Replacements in a nanobody directed at a PilZ domain

This site asks a binder to cover greasy side chains while also satisfying nearby charges. On the target, a PilZ domain-containing protein from Hyphomicrobiales, tryptophan, leucine and isoleucine share the surface with two arginines. The binder is a nanobody, numbered sequentially along its chain, as is the target. All structures and binding outcomes here are computational estimates, and none has been measured.

Target sequence: MARVKPPQERRREERQRTRLRSGKIVNLDGRFVVECQFIDIAPHGAKIRVREALYMPERFWLFDDHYARALLARLAWRKGREFGVEFIIDPTVIPLDEERLAHLAGKYYSL

Starting nanobody: QVQLAETGGGLVQPGGARTLSCAASESILSLVLMGWYRQAPGKPRELVAEINIGGKITYGDSLKGRFTISRDNAANTVNLQMNNLAPEDTALYYCNALLQYGIIITEYWGQGTQVTVSS

This is the structural model for those sequences.
């Protein structure tokens, strides 16, 4: 009988990539605002952190670089540089053009 | 351009009910979000209810389950049923919609319809 191989190395690399989960805040008019990091993400919202204290729009695009997707979100709360956001639309309902998402996911403005 | 027209406002007695309707100049099936906001004098505008293109509904925190939003695709309207109205519900009620073109979202507002709950 064939033995099951331990998947330790692949899981380790995936966990490292997940730990560095980056995102981008973009105004509804398409202008970039700031990069962020996901602290926690759930089906209905996320907790994010930004490097700078700045004015956050009430409704915005939140780009999820890990899955190359855009999440239409609203600001739910703020605590210093951490923000709670709620997703206005299920991410699977209206995906942005895959080519445009991949293009934006590769760009960095402050990091 | 999307034009939004609210109807159904007016004077109502406490405990009464009223339905607001918002007609859109373009198909509501092309709008990623439609909903209702209200603004009382001297207060910031606040979310009342909204419905997204997928049918998910969100209500404002202060409504205590008294308001129901619905979409009428045949009439091309989004409606707000308001029940058990109280003086604190007195406000100008605005229809709001979001139209998406790619990454660009344009926001539209109606002129508003006044709801006044007499004491």
């Amino acid at each position: 009988m064939a033995r099951v191989k331990p998947p330790q190395e692949r899981r380790r690399e995936e966990r490292q990539r997940t730990r560095l989960r980056s995102g981008k805040i973009v105004n509804l008019d398409g202008r970039f605002v700031v990069e962020c990091q996901f602290i926690d993400i759930a089906p209905h919202g996320a907790k994010i952190r930004v490097r700078e204290a700045l004015y956050m729009p009430e409704r915005f695009w939140l780009f999820d670089d890990h899955y190359a997707r855009a999440l239409l979100a609203r600001l739910a709360w703020r605590k210093g540089r951490e923000f709670g956001v709620e997703f206005i639309i299920d991410p699977t309902v209206i995906p942005l053009d895959e080519e445009r998402l991949a293009h934006l996911a590769g760009k960095y403005y402050s990091l | 351009q999307v034009q939004l027209a609210e109807t159904g406002g007016g004077l109502v007695q406490p405990g009464g009910a009223r339905t607001l309707s918002c007609a859109a100049s373009e198909s509501i099936l092309s709008l990623v979000l439609m909903g209702w906001y209200r603004q009382a004098p001297g207060k910031p505008r606040e979310l009342v209810a909204e419905i997204n293109i997928g049918g998910k509904i969100t209500y404002g925190d202060s409504l205590k389950g008294r308001f129901t939003i619905s979409r009428d695709n045949a009439a091309n309207t989004v409606n707000l049923q308001m029940n058990n109205l109280a003086p604190e519900d007195t406000a100008l009620y605005y229809c709001n919609a979001l139209l998406q073109y790619g990454i660009i979202i344009t926001e539209y507002w109606g002129q508003g319809t006044q709801v006044t709950v007499s004491s």

At the start, the binder's CDR3 lies against target Leu28 and Trp61, and its CDR1 against Ile88, Ile89 and Ile94. Binder Glu107 and Glu50 form salt bridges with target Arg59 and Arg74, respectively. Each variant is compared with the template, the best design so far, and replacements are always in the binder.

Val32Leu/Leu98Ile/Gly102Arg/Ile104Phe is predicted to bind much more weakly. In the template, Val32 rests on target Ile89 and Ile94, Leu98 on Arg59 and Ile104 on Asp29, while Gly102 grazes Trp61, Leu96 and Arg100. The variant cannot be placed reliably, and no single replacement can be blamed.

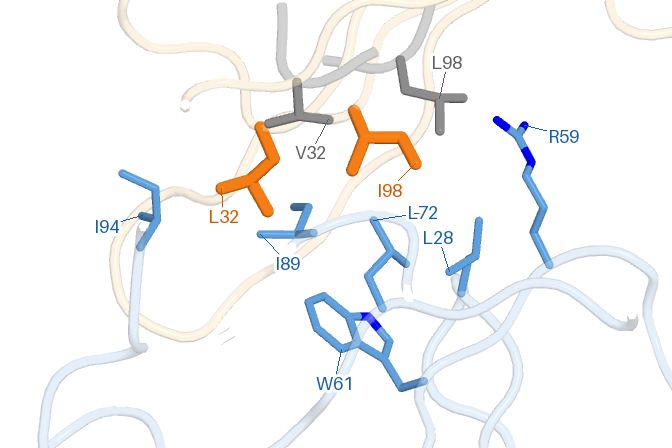
Val32Leu and Leu98Ile near target Arg59, Ile89 and Ile94, with old side chains gray, new ones orange and target residues blue. These views use one predicted model apiece and draw its polar contacts as dashes; a bond that most other predictions lack is treated as absent in the text.

Val32Ala gives a large predicted loss, with no dependable binding arrangement. Alanine lacks the two methyl groups with which this CDR1 valine reaches target Ile89 and Ile94, so it probably leaves that nonpolar patch underfilled.

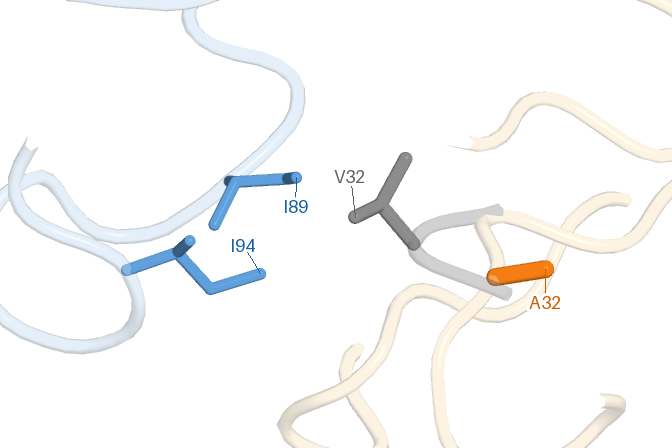
Val32Ala laid onto the earlier design's pose, beside target Ile89 and Ile94.

With Val32Ile, the modelled interaction gets stronger, and this variant becomes the template. Isoleucine keeps valine's branch at the beta carbon and adds one carbon, which may fill the space better. The contacts alone do not explain the gain, since Ile32 packs here against target Ile89 but no longer Ile94.

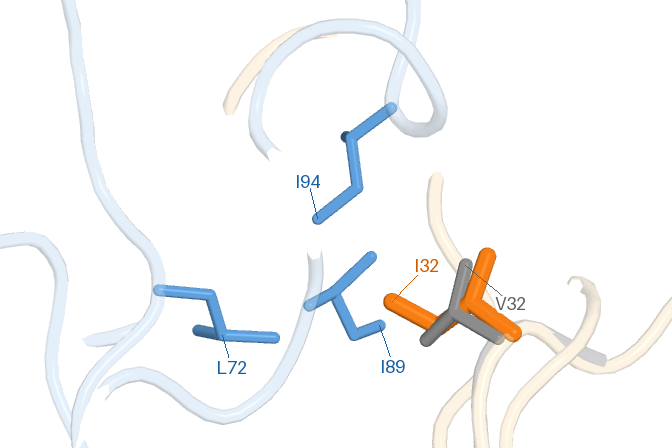
Val32Ile with target Leu72, Ile89 and Ile94.

Ile105Leu is disfavored by the calculation. Either residue at this CDR3 position makes a backbone-to-backbone hydrogen bond with target Leu28 and nestles against Leu28, Trp61 and Leu72. The unchanged contacts offer no explanation, though isoleucine's preference for an extended backbone may matter.

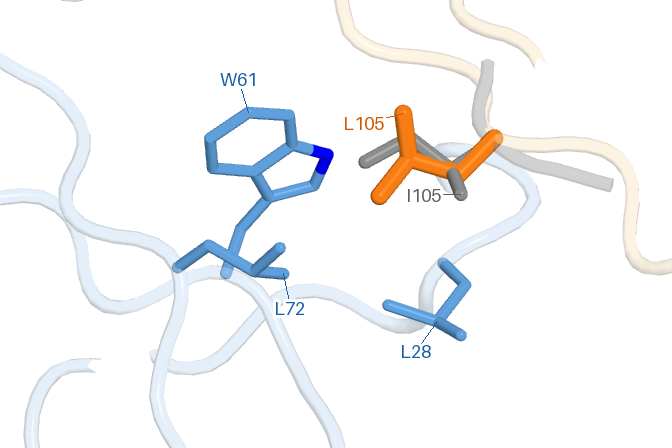
Ile105Leu among target Leu28, Trp61 and Leu72.

Glu50Tyr/Asn52Thr/Leu98Val/Ile103Leu is far less likely to bind, by the model, and its position on the target is uncertain. It removes Glu50's charge opposite target Arg74 and the Asn52 amide that bonds to the backbone of target Ile88. It also reshapes the side chains lying on target Arg59 and on Gly30, Leu96 and Arg100. These effects cannot be separated.

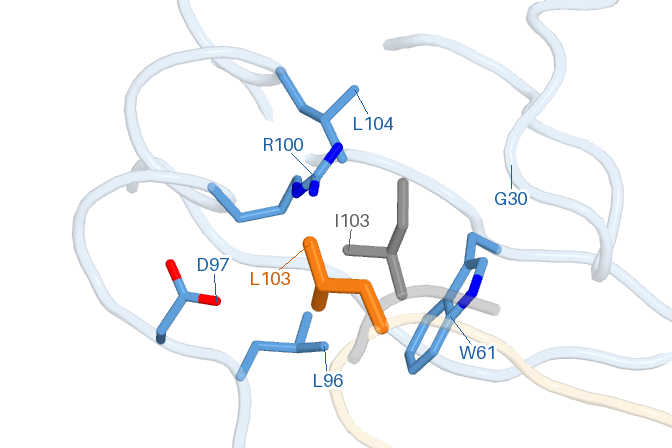
Ile103Leu laid onto the earlier design's pose, near target Gly30, Trp61, Leu96 and Arg100.

Leu98Thr weakens the modelled interaction sharply and leaves no credible pose. Leu98, in CDR3, lies against target Arg59, whose side chain has a hydrocarbon stem as well as a charged tip. Shorter, more polar threonine probably covers it poorly.

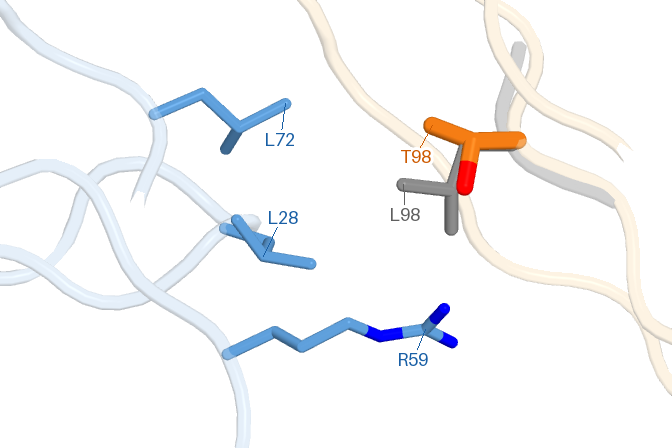
Leu98Thr laid onto the earlier design's pose, with target Leu28, Arg59 and Leu72.

Ile104Tyr is predicted to bind more weakly. The CDR3 isoleucine touches target Asp29, and tyrosine keeps that contact while adding Gly30. Touching more of this target loop evidently does not guarantee a better fit, and the contacts leave the loss unexplained.

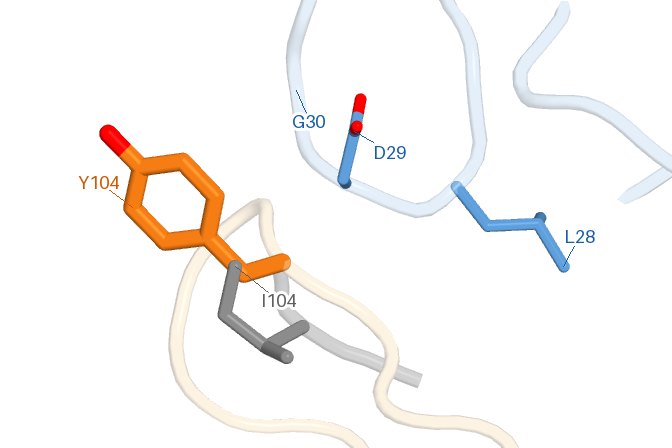
Ile104Tyr beside target Leu28, Asp29 and Gly30.

For Gly102Ile, the predicted loss is large, and the complex is no longer modelled with confidence. Gly102 only brushes target Leu96, so its value may lie in shaping CDR3. Glycine allows tight turns and takes little room, whereas isoleucine could strain the loop or crowd the target.

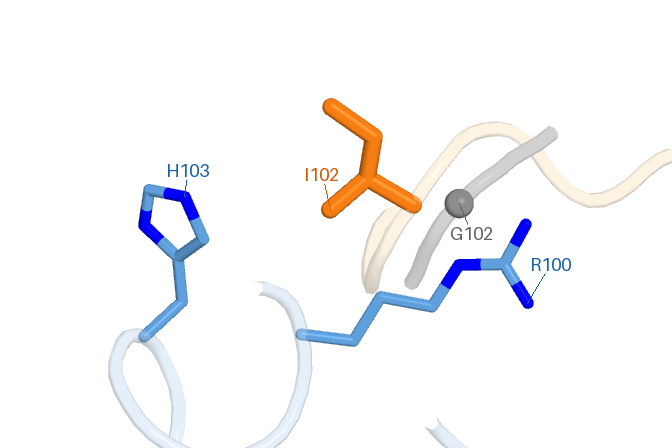
Gly102Ile near target Arg100 and His103.

The calculation strongly disfavors Asn52Val/Leu98Glu/Gly102Ala/Ile104His and finds no convincing placement. Valine cannot reproduce Asn52's hydrogen bond to target Ile88, glutamate puts a charge where leucine covered target Arg59, alanine restricts the loop, and histidine replaces the nonpolar contact with target Asp29. Any of these could contribute.

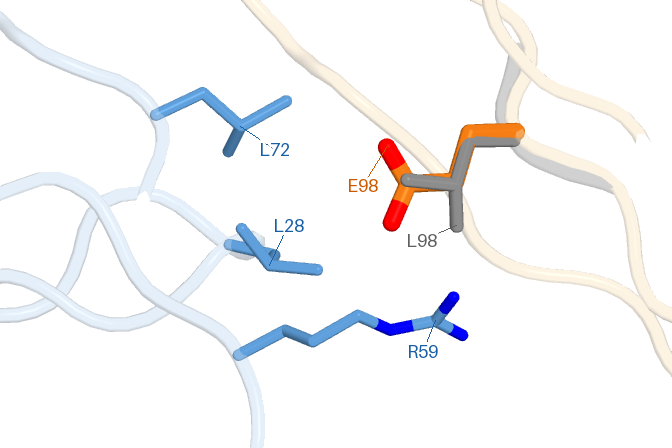
Leu98Glu laid onto the earlier design's pose, near target Leu28, Arg59 and Leu72.

Leu31Phe leaves predicted binding essentially unchanged, and the template keeps leucine. Neither side chain at this CDR1 position makes lasting contact with the target, which is consistent with the ring adding nothing.

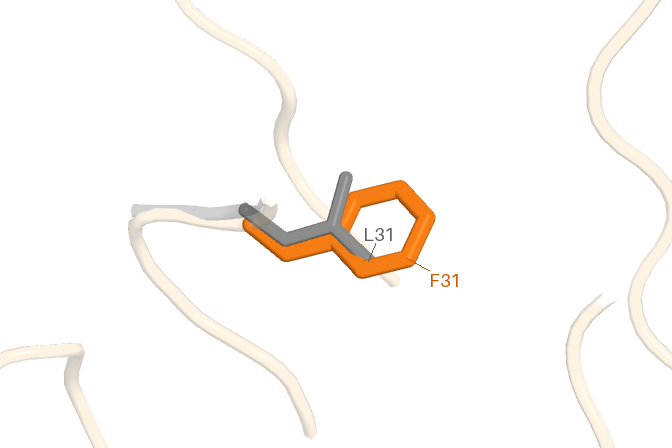
Leu31Phe, with no target residue close enough to be drawn.

Asn52Met is predicted to bind far more weakly, with no well-defined pose. In CDR2, Asn52 hydrogen-bonds to the backbone of target Ile88 and sits against Ile89. Methionine gives up that bond and is also longer, so it may not fit a space suited to a compact residue.

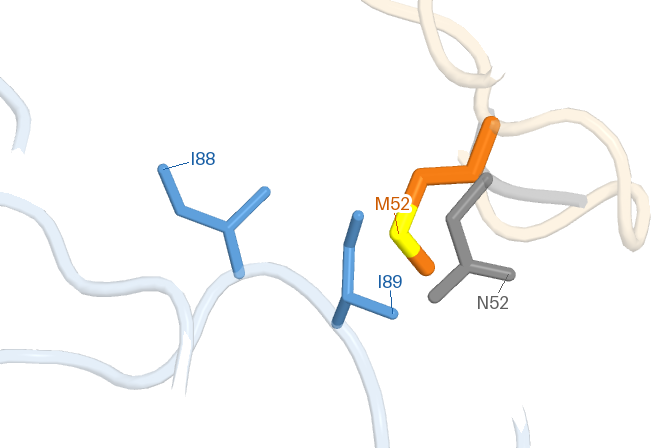
Asn52Met beside target Ile88 and Ile89.

Gln100Ile brings a large predicted gain and becomes the template. The CDR3 glutamine only skims target Trp61, Ile94, Pro95 and Leu96, whereas isoleucine packs against Trp61 and Ile94. Exchanging an amide for hydrocarbon plausibly suits this greasy surface. Nearby, binder Ile103 gains a contact with target His103.

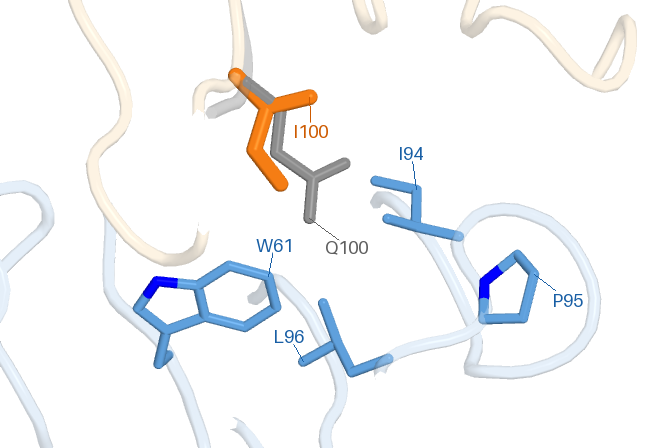
Gln100Ile with target Trp61, Ile94, Pro95 and Leu96.

With Ile32Met, the modelled interaction gets much weaker and the pose becomes unreliable. In the current template, Ile32 touches both target Ile89 and Ile94. Methionine is also nonpolar but is flexible and unbranched. Together with the earlier variants here, this suggests a need for a compact, beta-branched side chain.

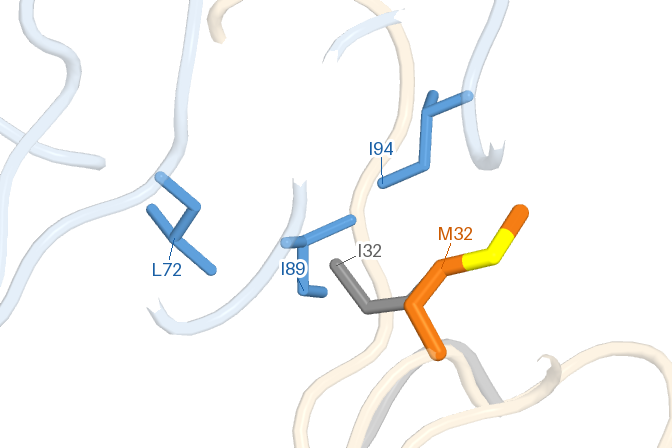
Ile32Met laid onto the earlier design's pose, near target Leu72, Ile89 and Ile94.

Leu98Trp/Ile100Val/Ile103Phe/Ile105Leu is much less likely to bind, by the model, which cannot settle on a placement. Large rings replace the residues that meet target Arg59 and the helix bearing Arg100, His103 and Leu104, while valine shortens the side chain facing target Trp61 and Ile94. Ile105Leu was disfavored alone, but its share of this loss is unknown.

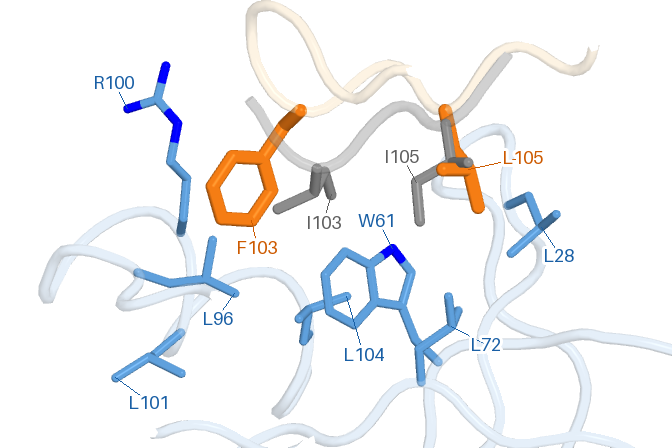
Ile103Phe and Ile105Leu laid onto the earlier design's pose, with target Leu28, Trp61, Leu72, Arg100 and Leu104.

Glu50Tyr by itself produces a large predicted loss, without a trustworthy pose. A bulky neutral ring cannot replace the salt bridge between this CDR2 glutamate and target Arg74. The missing charge is a likely cause, although crowding could contribute.

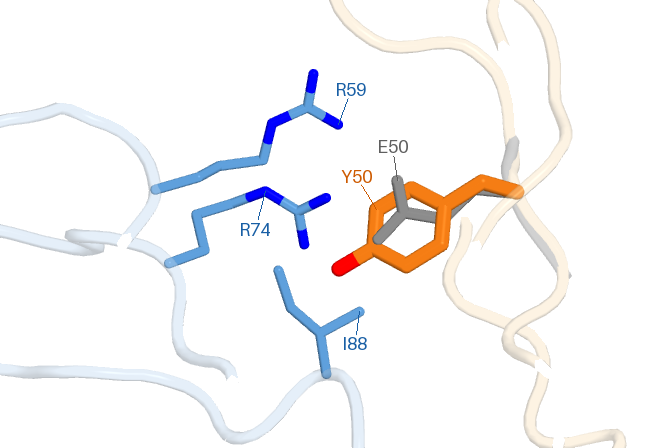
Glu50Tyr laid onto the earlier design's pose, near target Arg59, Arg74 and Ile88.

Leu33Ser/Asn96Tyr/Ile104Asn/Ile105Phe is heavily disfavored by the calculation, and no clear arrangement emerges. Small polar residues replace the packing on target Ile88 and Asp29. Rings replace Asn96, which hydrogen-bonds to target Arg59, and Ile105, which fits among target Leu28, Trp61 and Leu72. Which change matters most is unresolved.

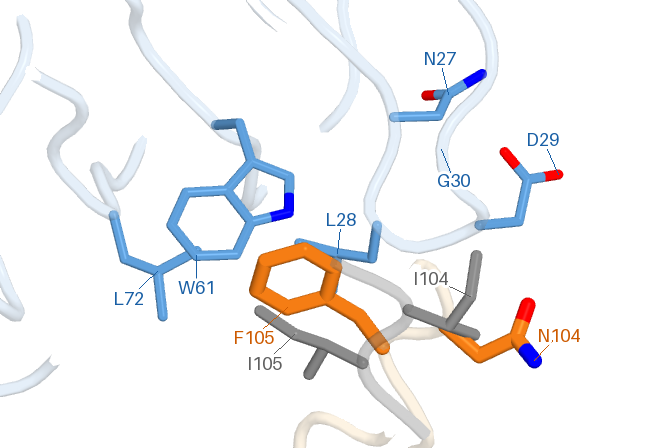
Ile105Phe and Ile104Asn laid onto the earlier design's pose, with target Leu28, Asp29, Trp61 and Leu72.

Asn52Thr/Gly54Glu/Ile100Leu/Ile103Tyr is predicted to bind more tightly and becomes the template. Thr52 stays against target Ile89 without the hydrogen bond to Ile88, so that bond appears dispensable in this setting. Glu54 packs on target Val93, which glycine scarcely reached, and Leu100 preserves the contacts with target Trp61 and Ile94. Tyr103 keeps the backbone bond to target Trp61 and the packing on Arg100, His103 and Leu104, adding contact with Gly30 and a hydrogen bond to His103. The gain can be credited only to the combination.

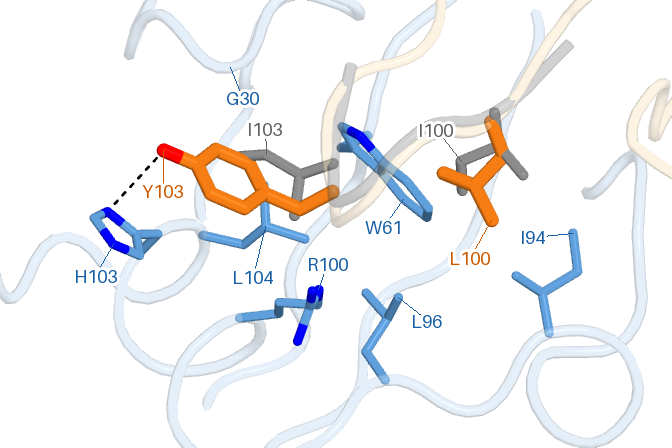
Ile103Tyr and Ile100Leu with target Gly30, Trp61, Ile94, Arg100, His103 and Leu104.

This last template is the best design overall, with a confidently modelled interface and much stronger predicted binding than the start. It carries Val32Ile/Asn52Thr/Gly54Glu/Gln100Leu/Ile103Tyr.

Final nanobody: QVQLAETGGGLVQPGGARTLSCAASESILSLILMGWYRQAPGKPRELVAEITIEGKITYGDSLKGRFTISRDNAANTVNLQMNNLAPEDTALYYCNALLLYGYIITEYWGQGTQVTVSS

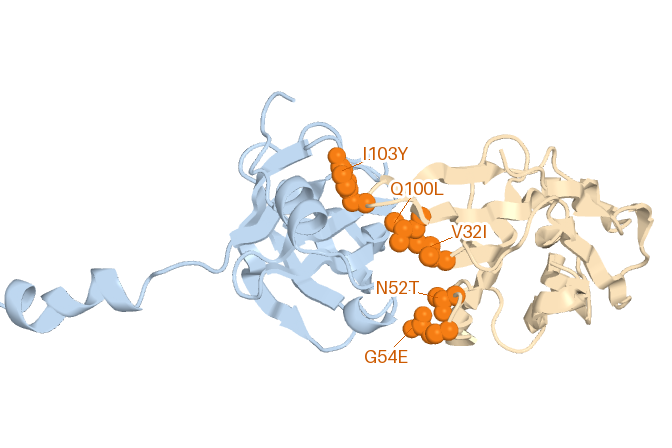
The final complex, with the target pale blue, the binder pale orange and the side chains that differ from the start as orange spheres.

The predictions favor closely fitted aliphatic side chains over this target's nonpolar surface. They prefer isoleucine at binder position 32 against target Ile89 and Ile94, isoleucine or leucine at binder 100 against target Trp61 and Ile94, and isoleucine at binder 105, whose backbone pairs with target Leu28. The best design also sets Tyr103 against the target helix around His103, with Thr52 on target Ile89 and Glu54 on target Val93, although these three were only tested alongside other changes.

Around the target's arginines, the predictions favor keeping binder Glu50 opposite Arg74 and binder Leu98 along Arg59. In the final model, target Arg59 also pairs with binder Glu107 and hydrogen-bonds to binder Tyr37 and Asn96, contacts that no variant tested individually. The calculation disfavors alanine or methionine at binder position 32, tyrosine at 50 or 104, methionine at 52, threonine at 98, leucine at 105 and isoleucine in place of Gly102. Added bulk alone earns no predicted reward here, and the clearest predicted gain comes from replacing a loosely held polar side chain with hydrocarbon beside target Trp61.